# A helical minibinder for the Gemella ribonuclease P protein

The target was the protein component of ribonuclease P from Gemella, part of the enzyme that trims the 5′ ends of precursor tRNAs. Its binding site spanned the face of a β-sheet and the neighboring helices and loops, with hydrophobic side chains set among many lysines and arginines.

Target sequence: MKKEYRVKRSQDFDNIIRKKQSFANRQFVIYYQKNNLDHMRLGISVSKKLGKAFERNKIKRYIRETFKTRKELVKNYDIIVIARPGAKDMPFLEFGSSIDHVLKRSKLMKAKRS

Starting binder, 84 residues: GEEESERIQAEMHAIANDAIFDVLSAAPRLSQRALQRKADRAVRRLARRLAKFGHPMAPFFVGFAADVANAIVNGAEKNNDDDQ

Predicted starting complex, target first:
Amino acid sequence: MKKEYRVKRSQDFDNIIRKKQSFANRQFVIYYQKNNLDHMRLGISVSKKLGKAFERNKIKRYIRETFKTRKELVKNYDIIVIARPGAKDMPFLEFGSSIDHVLKRSKLMKAKRS
Amino acid sequence: GEEESERIQAEMHAIANDAIFDVLSAAPRLSQRALQRKADRAVRRLARRLAKFGHPMAPFFVGFAADVANAIVNGAEKNNDDDQ
């Protein structure tokens, strides 16, 4: 994902969490806040408690890949995705289903064109 | 019934968020090690409080708070990824 689509600053992470707009399933927690940009931004957090570096990097990669195809379908929000233990051994296809679940339940998907 | 269960879940969610907010508010003032200890205490206190509801979803909300608190602690260490 290009740098413009990322929430990288620690202060931005904290500000989004402070808004308390969140949803969780067994695999992910998301926090979100409407932004003033023309696109969404993604922040990712995978705790050291979830595994070794290679395991955490795999989870981060799968989240980024899942969002590559969705970034134009998501409303203009900053979204922090926090991996839960349920994501650790999940196949890539299930990342898509699980992330779609939290996005839809949080009403973050753009309306269909009509 | 289901309406009462949803109400209890919303209350547990709100209580979990309060615990998370306490950890977040302390983050600028504490070392990562001290912040982790605060997070662990907040989660343990939350677990005891939510257990009183007797609701099967209480462990879910305790886990939710633990996962977010750990993200906050990682943010204090600047959890930056390589672009590789």

All structures and changes in binding described here came from computation, and none was checked by experiment.

In the starting model, binder helix 1 lay against target Ile17, Arg18 and Lys20, while helix 3 covered target Ala24, Val29, Tyr31 and Ile82 on the sheet. An acidic tail reached toward basic residues nearby. Each mutant was made from the best binder so far, called the incumbent, and its mutations were carried forward only if it ranked better.

## The acidic tail and the edges of the site

The first mutant combined I20T and D81S. Binder Ile20 had grazed target Ile17 and Tyr31, while Asp81 in the tail had rested on target Lys60 and formed a salt bridge with Arg64. The pair was predicted to be neutral. Thr20 still brushed target Tyr31, and Ser81 held no lasting contact. The salt bridge was probably worth little, as is common for exposed charges on flexible segments.

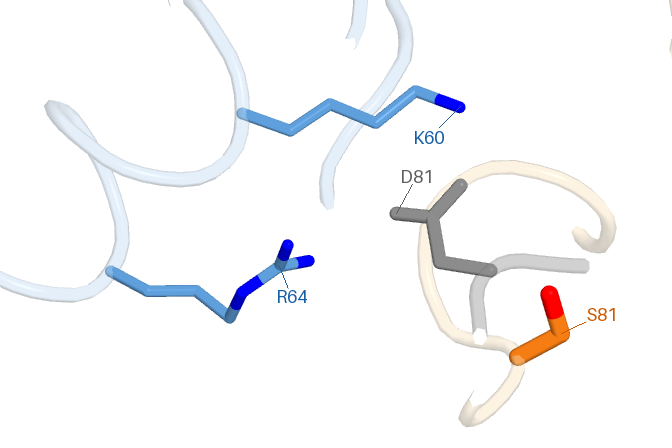
D81S beside target Lys60 and Arg64, with the old side chain in gray, the new one in orange and target residues in blue. Throughout, dashed lines are the polar contacts of just the one model drawn; the discussion ignores those that don't recur across predictions.

D83G removed the binder's terminal aspartate side chain, which had paired with target Arg6 and Lys8. The mutant ranked level with the incumbent. Glycine made no persistent contact, suggesting that these ion pairs were also dispensable.

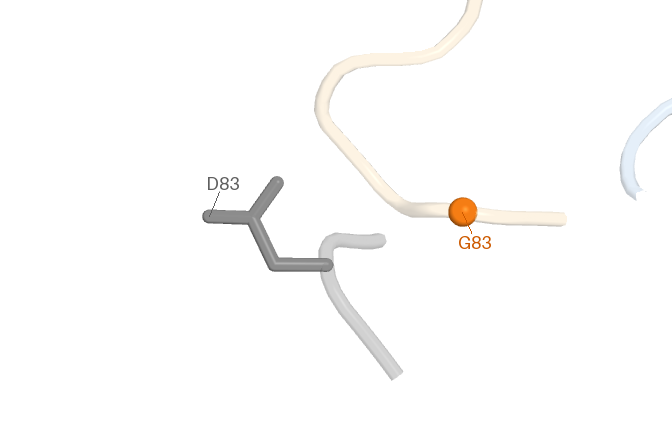
D83G, with the old binder superimposed on the new pose and no target residue near enough to draw.

I72F and E77W introduced aromatic rings in helix 3 and the following loop, where Ile72 had lightly touched target Ile17 and Glu77 had skimmed target Lys48. Predicted binding was essentially unchanged. The binder shifted, with Trp77 lying against target Ser10, Phe13, Ile17 and Ser45, and Phe72 just reaching target Asp14. Binder His13 and Phe64 gained contacts, but Leu24 lost target Asp14 and Ala71 lost target Ile82. Gains and losses may have canceled.

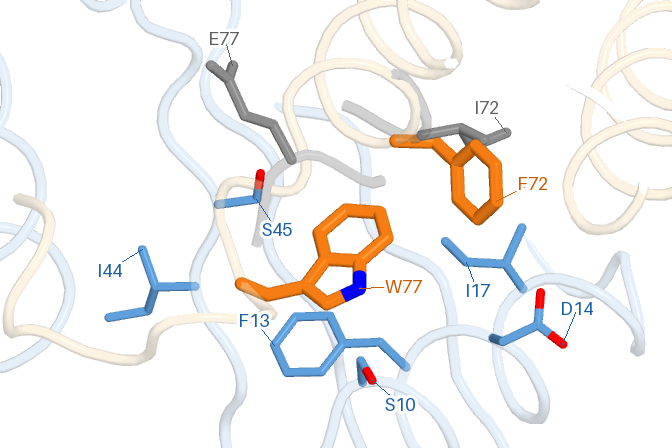
E77W and I72F near target Ser10, Phe13, Asp14, Ile17 and Ser45, with the old binder superimposed on the new pose.

D40E lengthened an acidic side chain on binder helix 2 that had formed a salt bridge with target Lys49. This mutation was computed to be neutral. Glu40 kept the charge but had no stable partner, so the original bridge seemed to contribute little.

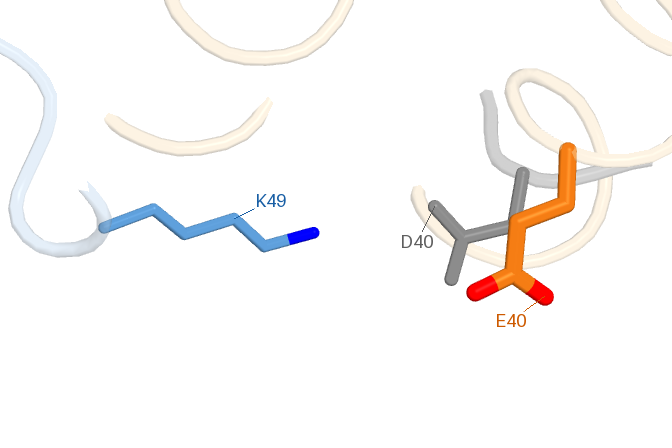
D40E beside target Lys49.

## The sheet face and its basic rim

F21R, V68F, I72M and D83Y were made together. Binder Phe21 had leaned on target Lys20, and Val68 had nestled among target Val29, Tyr31 and Ile82. Binder Ile72 had grazed target Ile17, and Asp83 had paired with target Arg6 and Lys8. The mutant scored far below the incumbent, and its position on the target could not be modeled reliably. Crowding of the sheet by Phe68 was a plausible cause, although the four effects could not be separated.

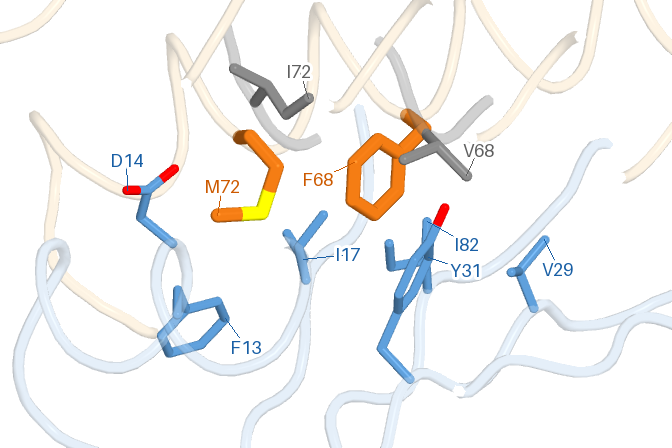
V68F and I72M among target Phe13, Asp14, Ile17, Val29, Tyr31 and Ile82.

G63W and N74V altered two lightly engaged positions on helix 3. Gly63 had just reached target Arg84, and Asn74 had skirted the target segment from Ser45 to Lys48. The combination was predicted to be strongly deleterious, and no dependable complex emerged. Tryptophan may have lacked room where glycine had fitted, or valine may have suited the polar segment poorly.

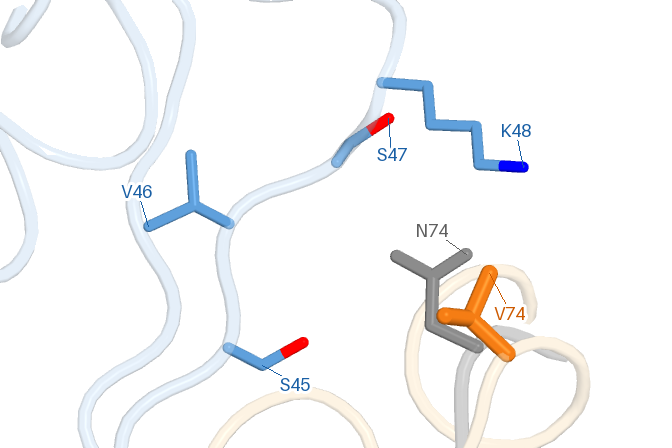
N74V beside target Ser45, Val46, Ser47 and Lys48.

F64K and N70D added charges to helix 3, where Phe64 had covered target Ala24 and Val29 and Asn70 had rested against target Lys49. This mutant was predicted to bind more weakly. Lys64 kept the sheet contacts and hydrogen-bonded to target Ser22, while Asp70 added a hydrogen bond to target Ser47 and a salt bridge to Lys49. These bonds may not have repaid the cost of stripping water from charged groups, particularly over a hydrophobic patch.

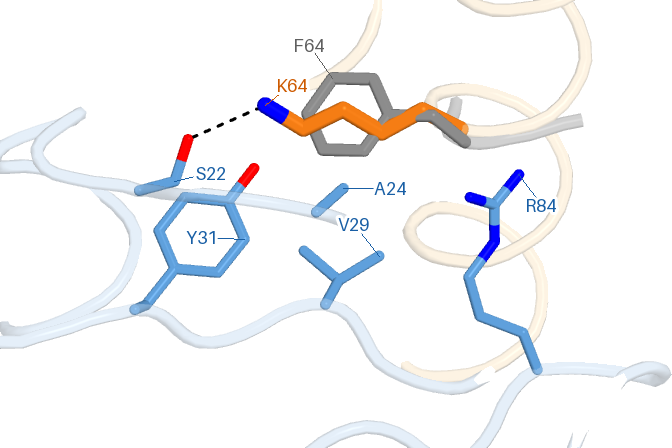
F64K near target Ser22, Ala24, Val29, Tyr31 and Arg84.

D82R reversed the charge of a tail residue that had only brushed target Arg64. The ranking hardly moved. Arg82 found no regular partner, and the tail was perhaps mobile enough to keep it clear of the target's positive charges.

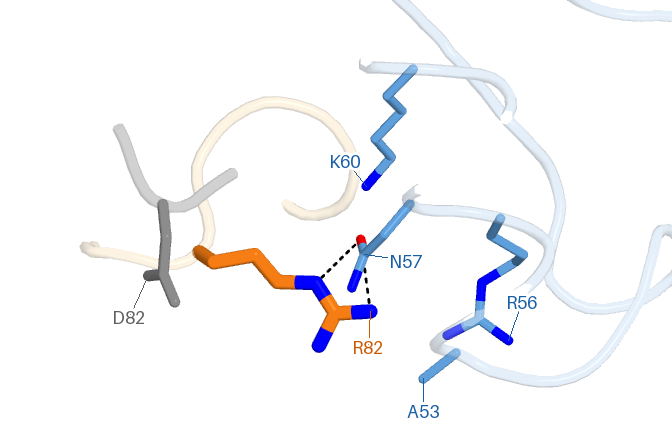
D82R near target Ala53, Arg56, Asn57 and Lys60.

N70S shortened the binder side chain that lay against target Lys49. It scored about the same as the incumbent. Ser70 hydrogen-bonded to target Ser47 instead, and binder Glu77 settled against target Arg56, apparently an even exchange.

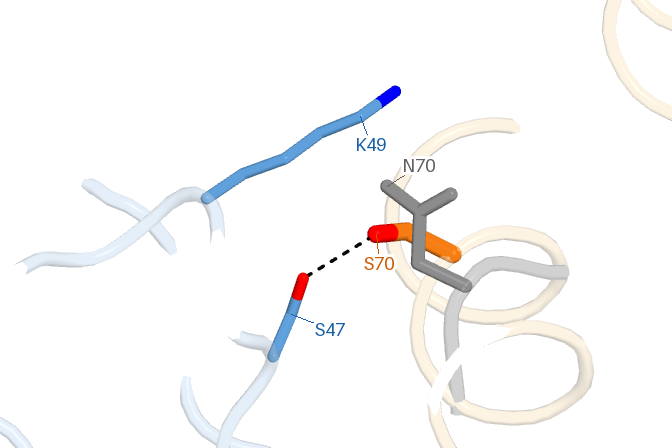
N70S beside target Ser47 and Lys49.

L24W and D67V changed both contact helices. Binder Leu24 had fitted against target Asp14, Ile17 and Arg18, while Asp67 had lain along target Arg84 and formed a salt bridge with it. The pair was computed to be unfavorable, and the binder's placement became uncertain. Valine could not preserve the ion pair and tryptophan may have been too bulky, so either mutation could have been responsible.

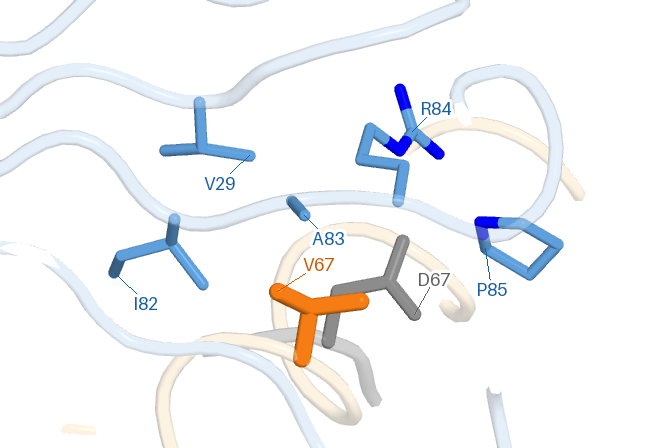
D67V among target Val29, Ile82, Ala83, Arg84 and Pro85.

## Around target Phe13 and Lys20

G75R placed a long side chain at the end of binder helix 3, where glycine had made only glancing contact with target Ser10. The mutant ranked better and replaced the starting design as the incumbent. Arg75 lay against target Phe13 and Asp14, forming a salt bridge with the latter. Binder Asn74 also gained a hydrogen bond to the backbone of target Val46, and binder Asn79 gained one to target Ser10. Arginine probably helped by spanning a gap, offering both an aliphatic stem for packing and a charged tip.

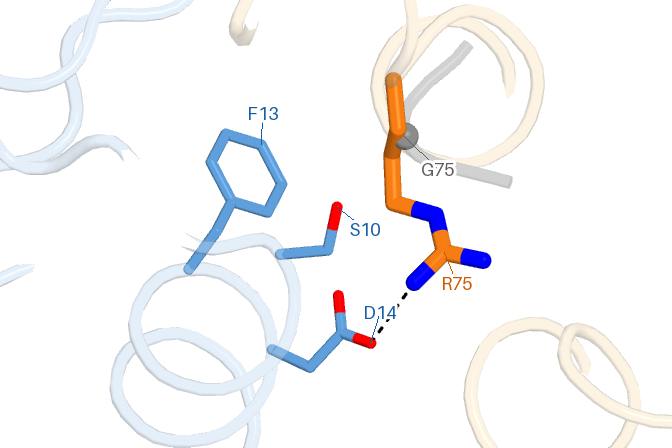
G75R beside target Ser10, Phe13 and Asp14.

N17L and E77D followed. Binder Asn17 had touched target Lys20 and hydrogen-bonded to Tyr31, whereas Glu77 had scarcely reached target Lys48. The mutant was predicted to bind more tightly, and both mutations were kept. Leu17 packed against target Lys20 and Tyr31, and Asp77 formed a salt bridge with target Lys48, although the recently gained hydrogen bonds of binder Asn74 and Asn79 disappeared. A tyrosine ring and a lysine stem offer nonpolar surface that plausibly suited leucine, but the new ion pair could also have supplied the gain.

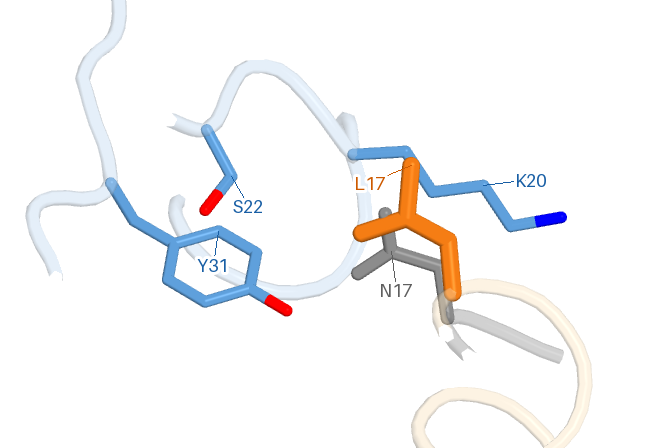
N17L beside target Lys20, Ser22 and Tyr31.

L17W enlarged the binder residue now resting on target Lys20 and Tyr31, and D81Y replaced a tail aspartate that by then had no stable contact. Together they scored below the incumbent. Trp17 additionally reached target Ile17, and binder Asp40 paired with target Lys49. However, binder Asp18 lost its salt bridge to target Lys20, and binder Phe60 left target Ala24 and Asn25. Accommodating the large ring may have disturbed these other contacts, though its effect was not isolated.

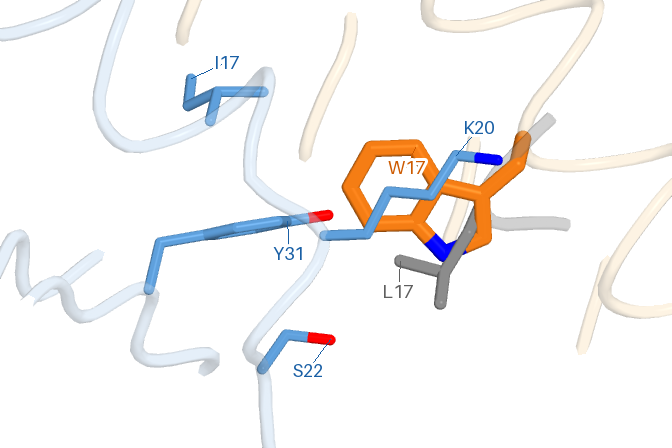
L17W among target Ile17, Lys20, Ser22 and Tyr31.

F21P put proline into helix 1 in place of a ring that had lain across target Arg18 and Lys20. The mutation was predicted to be beneficial and entered the incumbent. Pro21 still touched target Lys20, and binder Ser25 gained a hydrogen bond to target Arg18, while binder Asn70 lost one to target Lys49. Proline usually destabilizes helices, so the benefit may have come from removing bulk and letting the target arginine approach the serine.

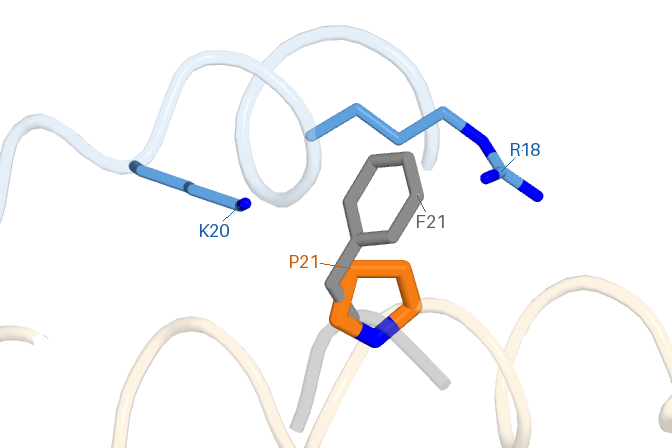
F21P beside target Arg18 and Lys20.

## Along the two contact helices

H13L and N70D replaced binder His13, which had grazed target Ser22, and Asn70, which had leaned on target Lys49. The mutant ranked worse. Leu13 made no lasting contact, while Asp70 formed a salt bridge with target Lys49. Both mutants carrying Asp70 had thus fallen behind despite that bridge, possibly because of desolvation, but each included another mutation that could have caused the decline.

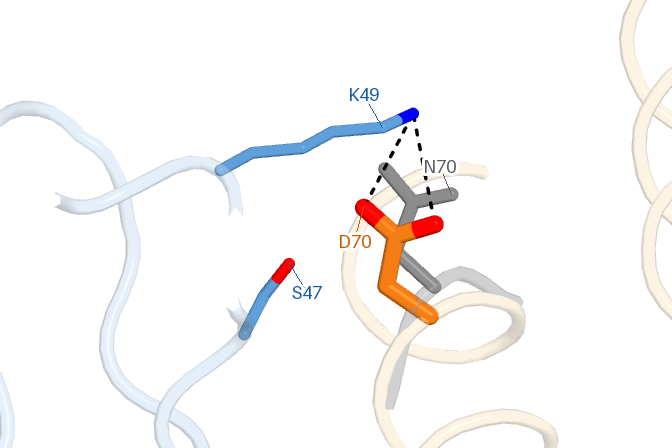
N70D beside target Ser47 and Lys49.

P21Y was paired with F60I. Binder Pro21 had touched target Lys20, while Phe60 had spread over target Ala24, Asn25, Arg26 and Arg84, with a backbone hydrogen bond to the last. The result was computed to be highly unfavorable. Ile60 had no persistent contact, Tyr21 lay on target Arg18, and the binder moved. Bonds formed to target Ser45, Lys48 and Lys49, but binder Leu17 lost its packing and Asp18 its salt bridge. The Phe60 ring may have anchored the earlier arrangement, although the bulk of Tyr21 could also have displaced it.

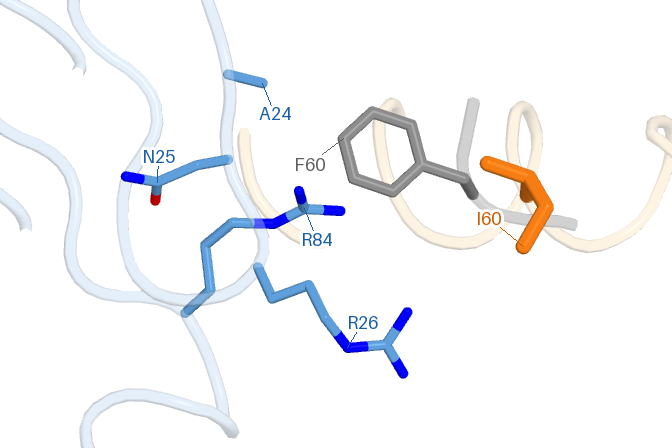
F60I near target Ala24, Asn25, Arg26 and Arg84.

P21W and V68Y substituted large aromatics for the proline beside target Lys20 and the valine seated on target Val29, Tyr31 and Ile82. Predicted binding was much weaker, and no trustworthy placement was obtained. As in the mutant containing V68F, a ring may have overfilled the valine's space. Both mutants also changed binder position 21, however, leaving the cause unresolved.

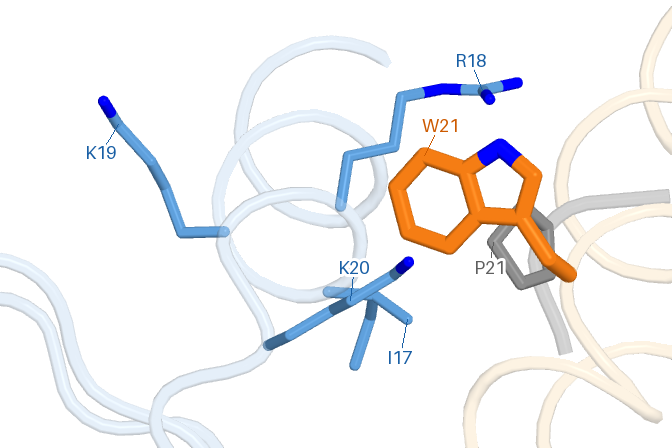
P21W near target Ile17, Arg18, Lys19 and Lys20, with the mutant superimposed on the earlier design's pose.

A34T changed a helix 2 residue with no regular target contact, while R75G removed the arginine that by then lay on target Phe13 and hydrogen-bonded to the backbone of target Lys8. This mutant ranked far worse. Thr34 remained unengaged, and Gly75 merely brushed target Ser45. The binder shifted: its Asp77 traded the salt bridge with target Lys48 for contact with Lys60, its Phe60 lost target Arg84, and its Asn74 lost target Ser47. Given the earlier benefit of G75R alone, loss of the arginine was the likelier cause.

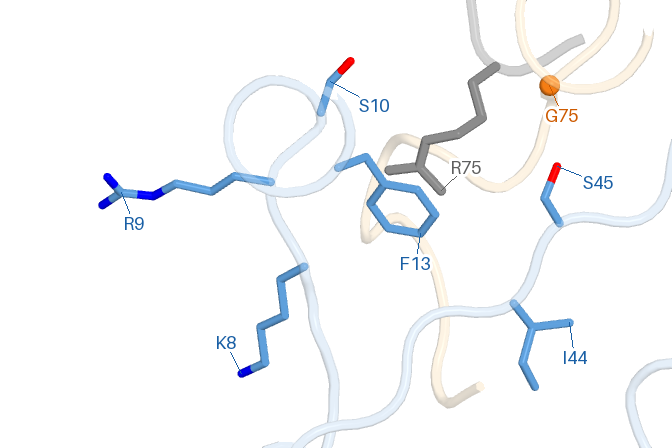
R75G near target Lys8, Arg9, Ser10, Phe13, Ile44 and Ser45.

P21V, F64M, A71V and N74D were introduced together. Binder Pro21 had contacted target Lys20, Phe64 had covered target Ala24 and Val29, Ala71 had met target Ile82, and Asn74 had rested on target Ser47. The mutant scored above the incumbent and took its place. Val21 and Met64 retained their predecessors' partners, while Val71 packed against target Phe13, Ser45 and Ser47. Asp74 lay against target Lys48, hydrogen-bonding to its backbone and to target Ser47. Binder Leu17 also reached target Ser22, although Phe60 lost target Arg84. Fuller packing, new hydrogen bonds and removal of a helical proline were all plausible contributors, and none could be credited alone.

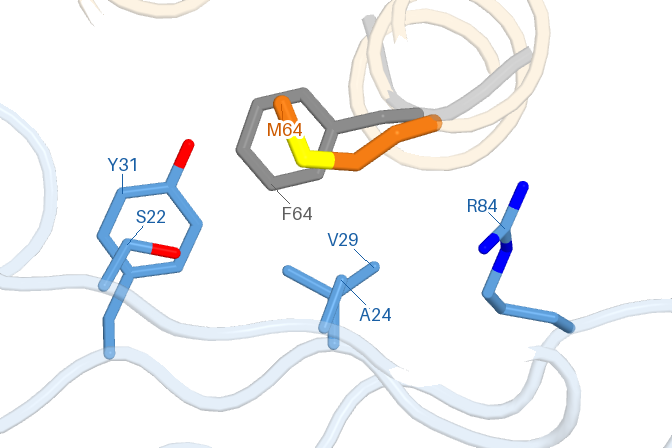
F64M near target Ser22, Ala24, Val29, Tyr31 and Arg84.

## The interface as a whole

That mutant was the best design overall. It ranked far better than the start, had a confidently modeled interface, and carried N17L, F21V, F64M, A71V, N74D, G75R and E77D.

Final binder sequence: GEEESERIQAEMHAIALDAIVDVLSAAPRLSQRALQRKADRAVRRLARRLAKFGHPMAPFFVGMAADVANVIVDRADKNNDDDQ

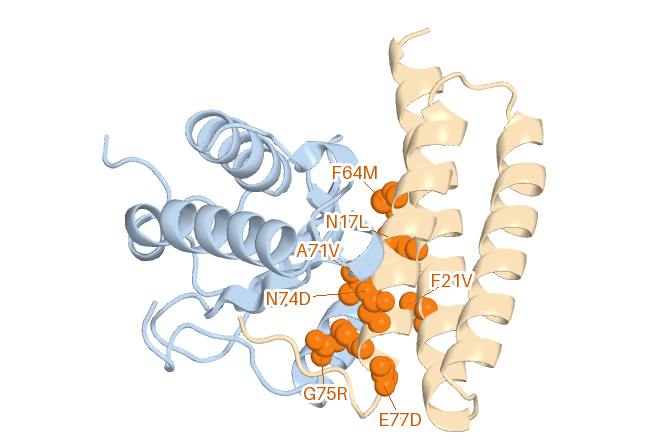
The final complex, with the target in pale blue, the binder in pale orange and side chains that differ from the start as orange spheres.

The predictions favored a binder with closely fitted nonpolar side chains at the center of the interface. On helix 3, Phe60, Met64 and Val68 covered the target's sheet and adjoining loop, and Val71 reached target Phe13. On helix 1, leucines at 17 and 24 and a compact residue at 21 met the surface around target Ile17, Lys20 and Tyr31. Polar binder residues bordered this core: Asp18 paired with target Lys20, Asp67 with target Arg84, and Asp74 bonded to target Ser47 and Lys48. Binder position 70 accepted uncharged asparagine or serine. Arginine at binder position 75 and replacement of the ring at 21 by proline had the clearest support, since each improved the ranking alone.

The predictions argued against large aromatics at binder positions 17, 21, 24, 63 and 68, against lysine at 64 or aspartate at 70, and against giving up Phe60, Asp67 or Arg75, although these warnings came from combined mutations. Salt bridges from helix 2 and the tail made little computed difference. Even on this basic target, the favored designs seemed to owe more to side chains that fitted the surface than to ion pairs at its edges.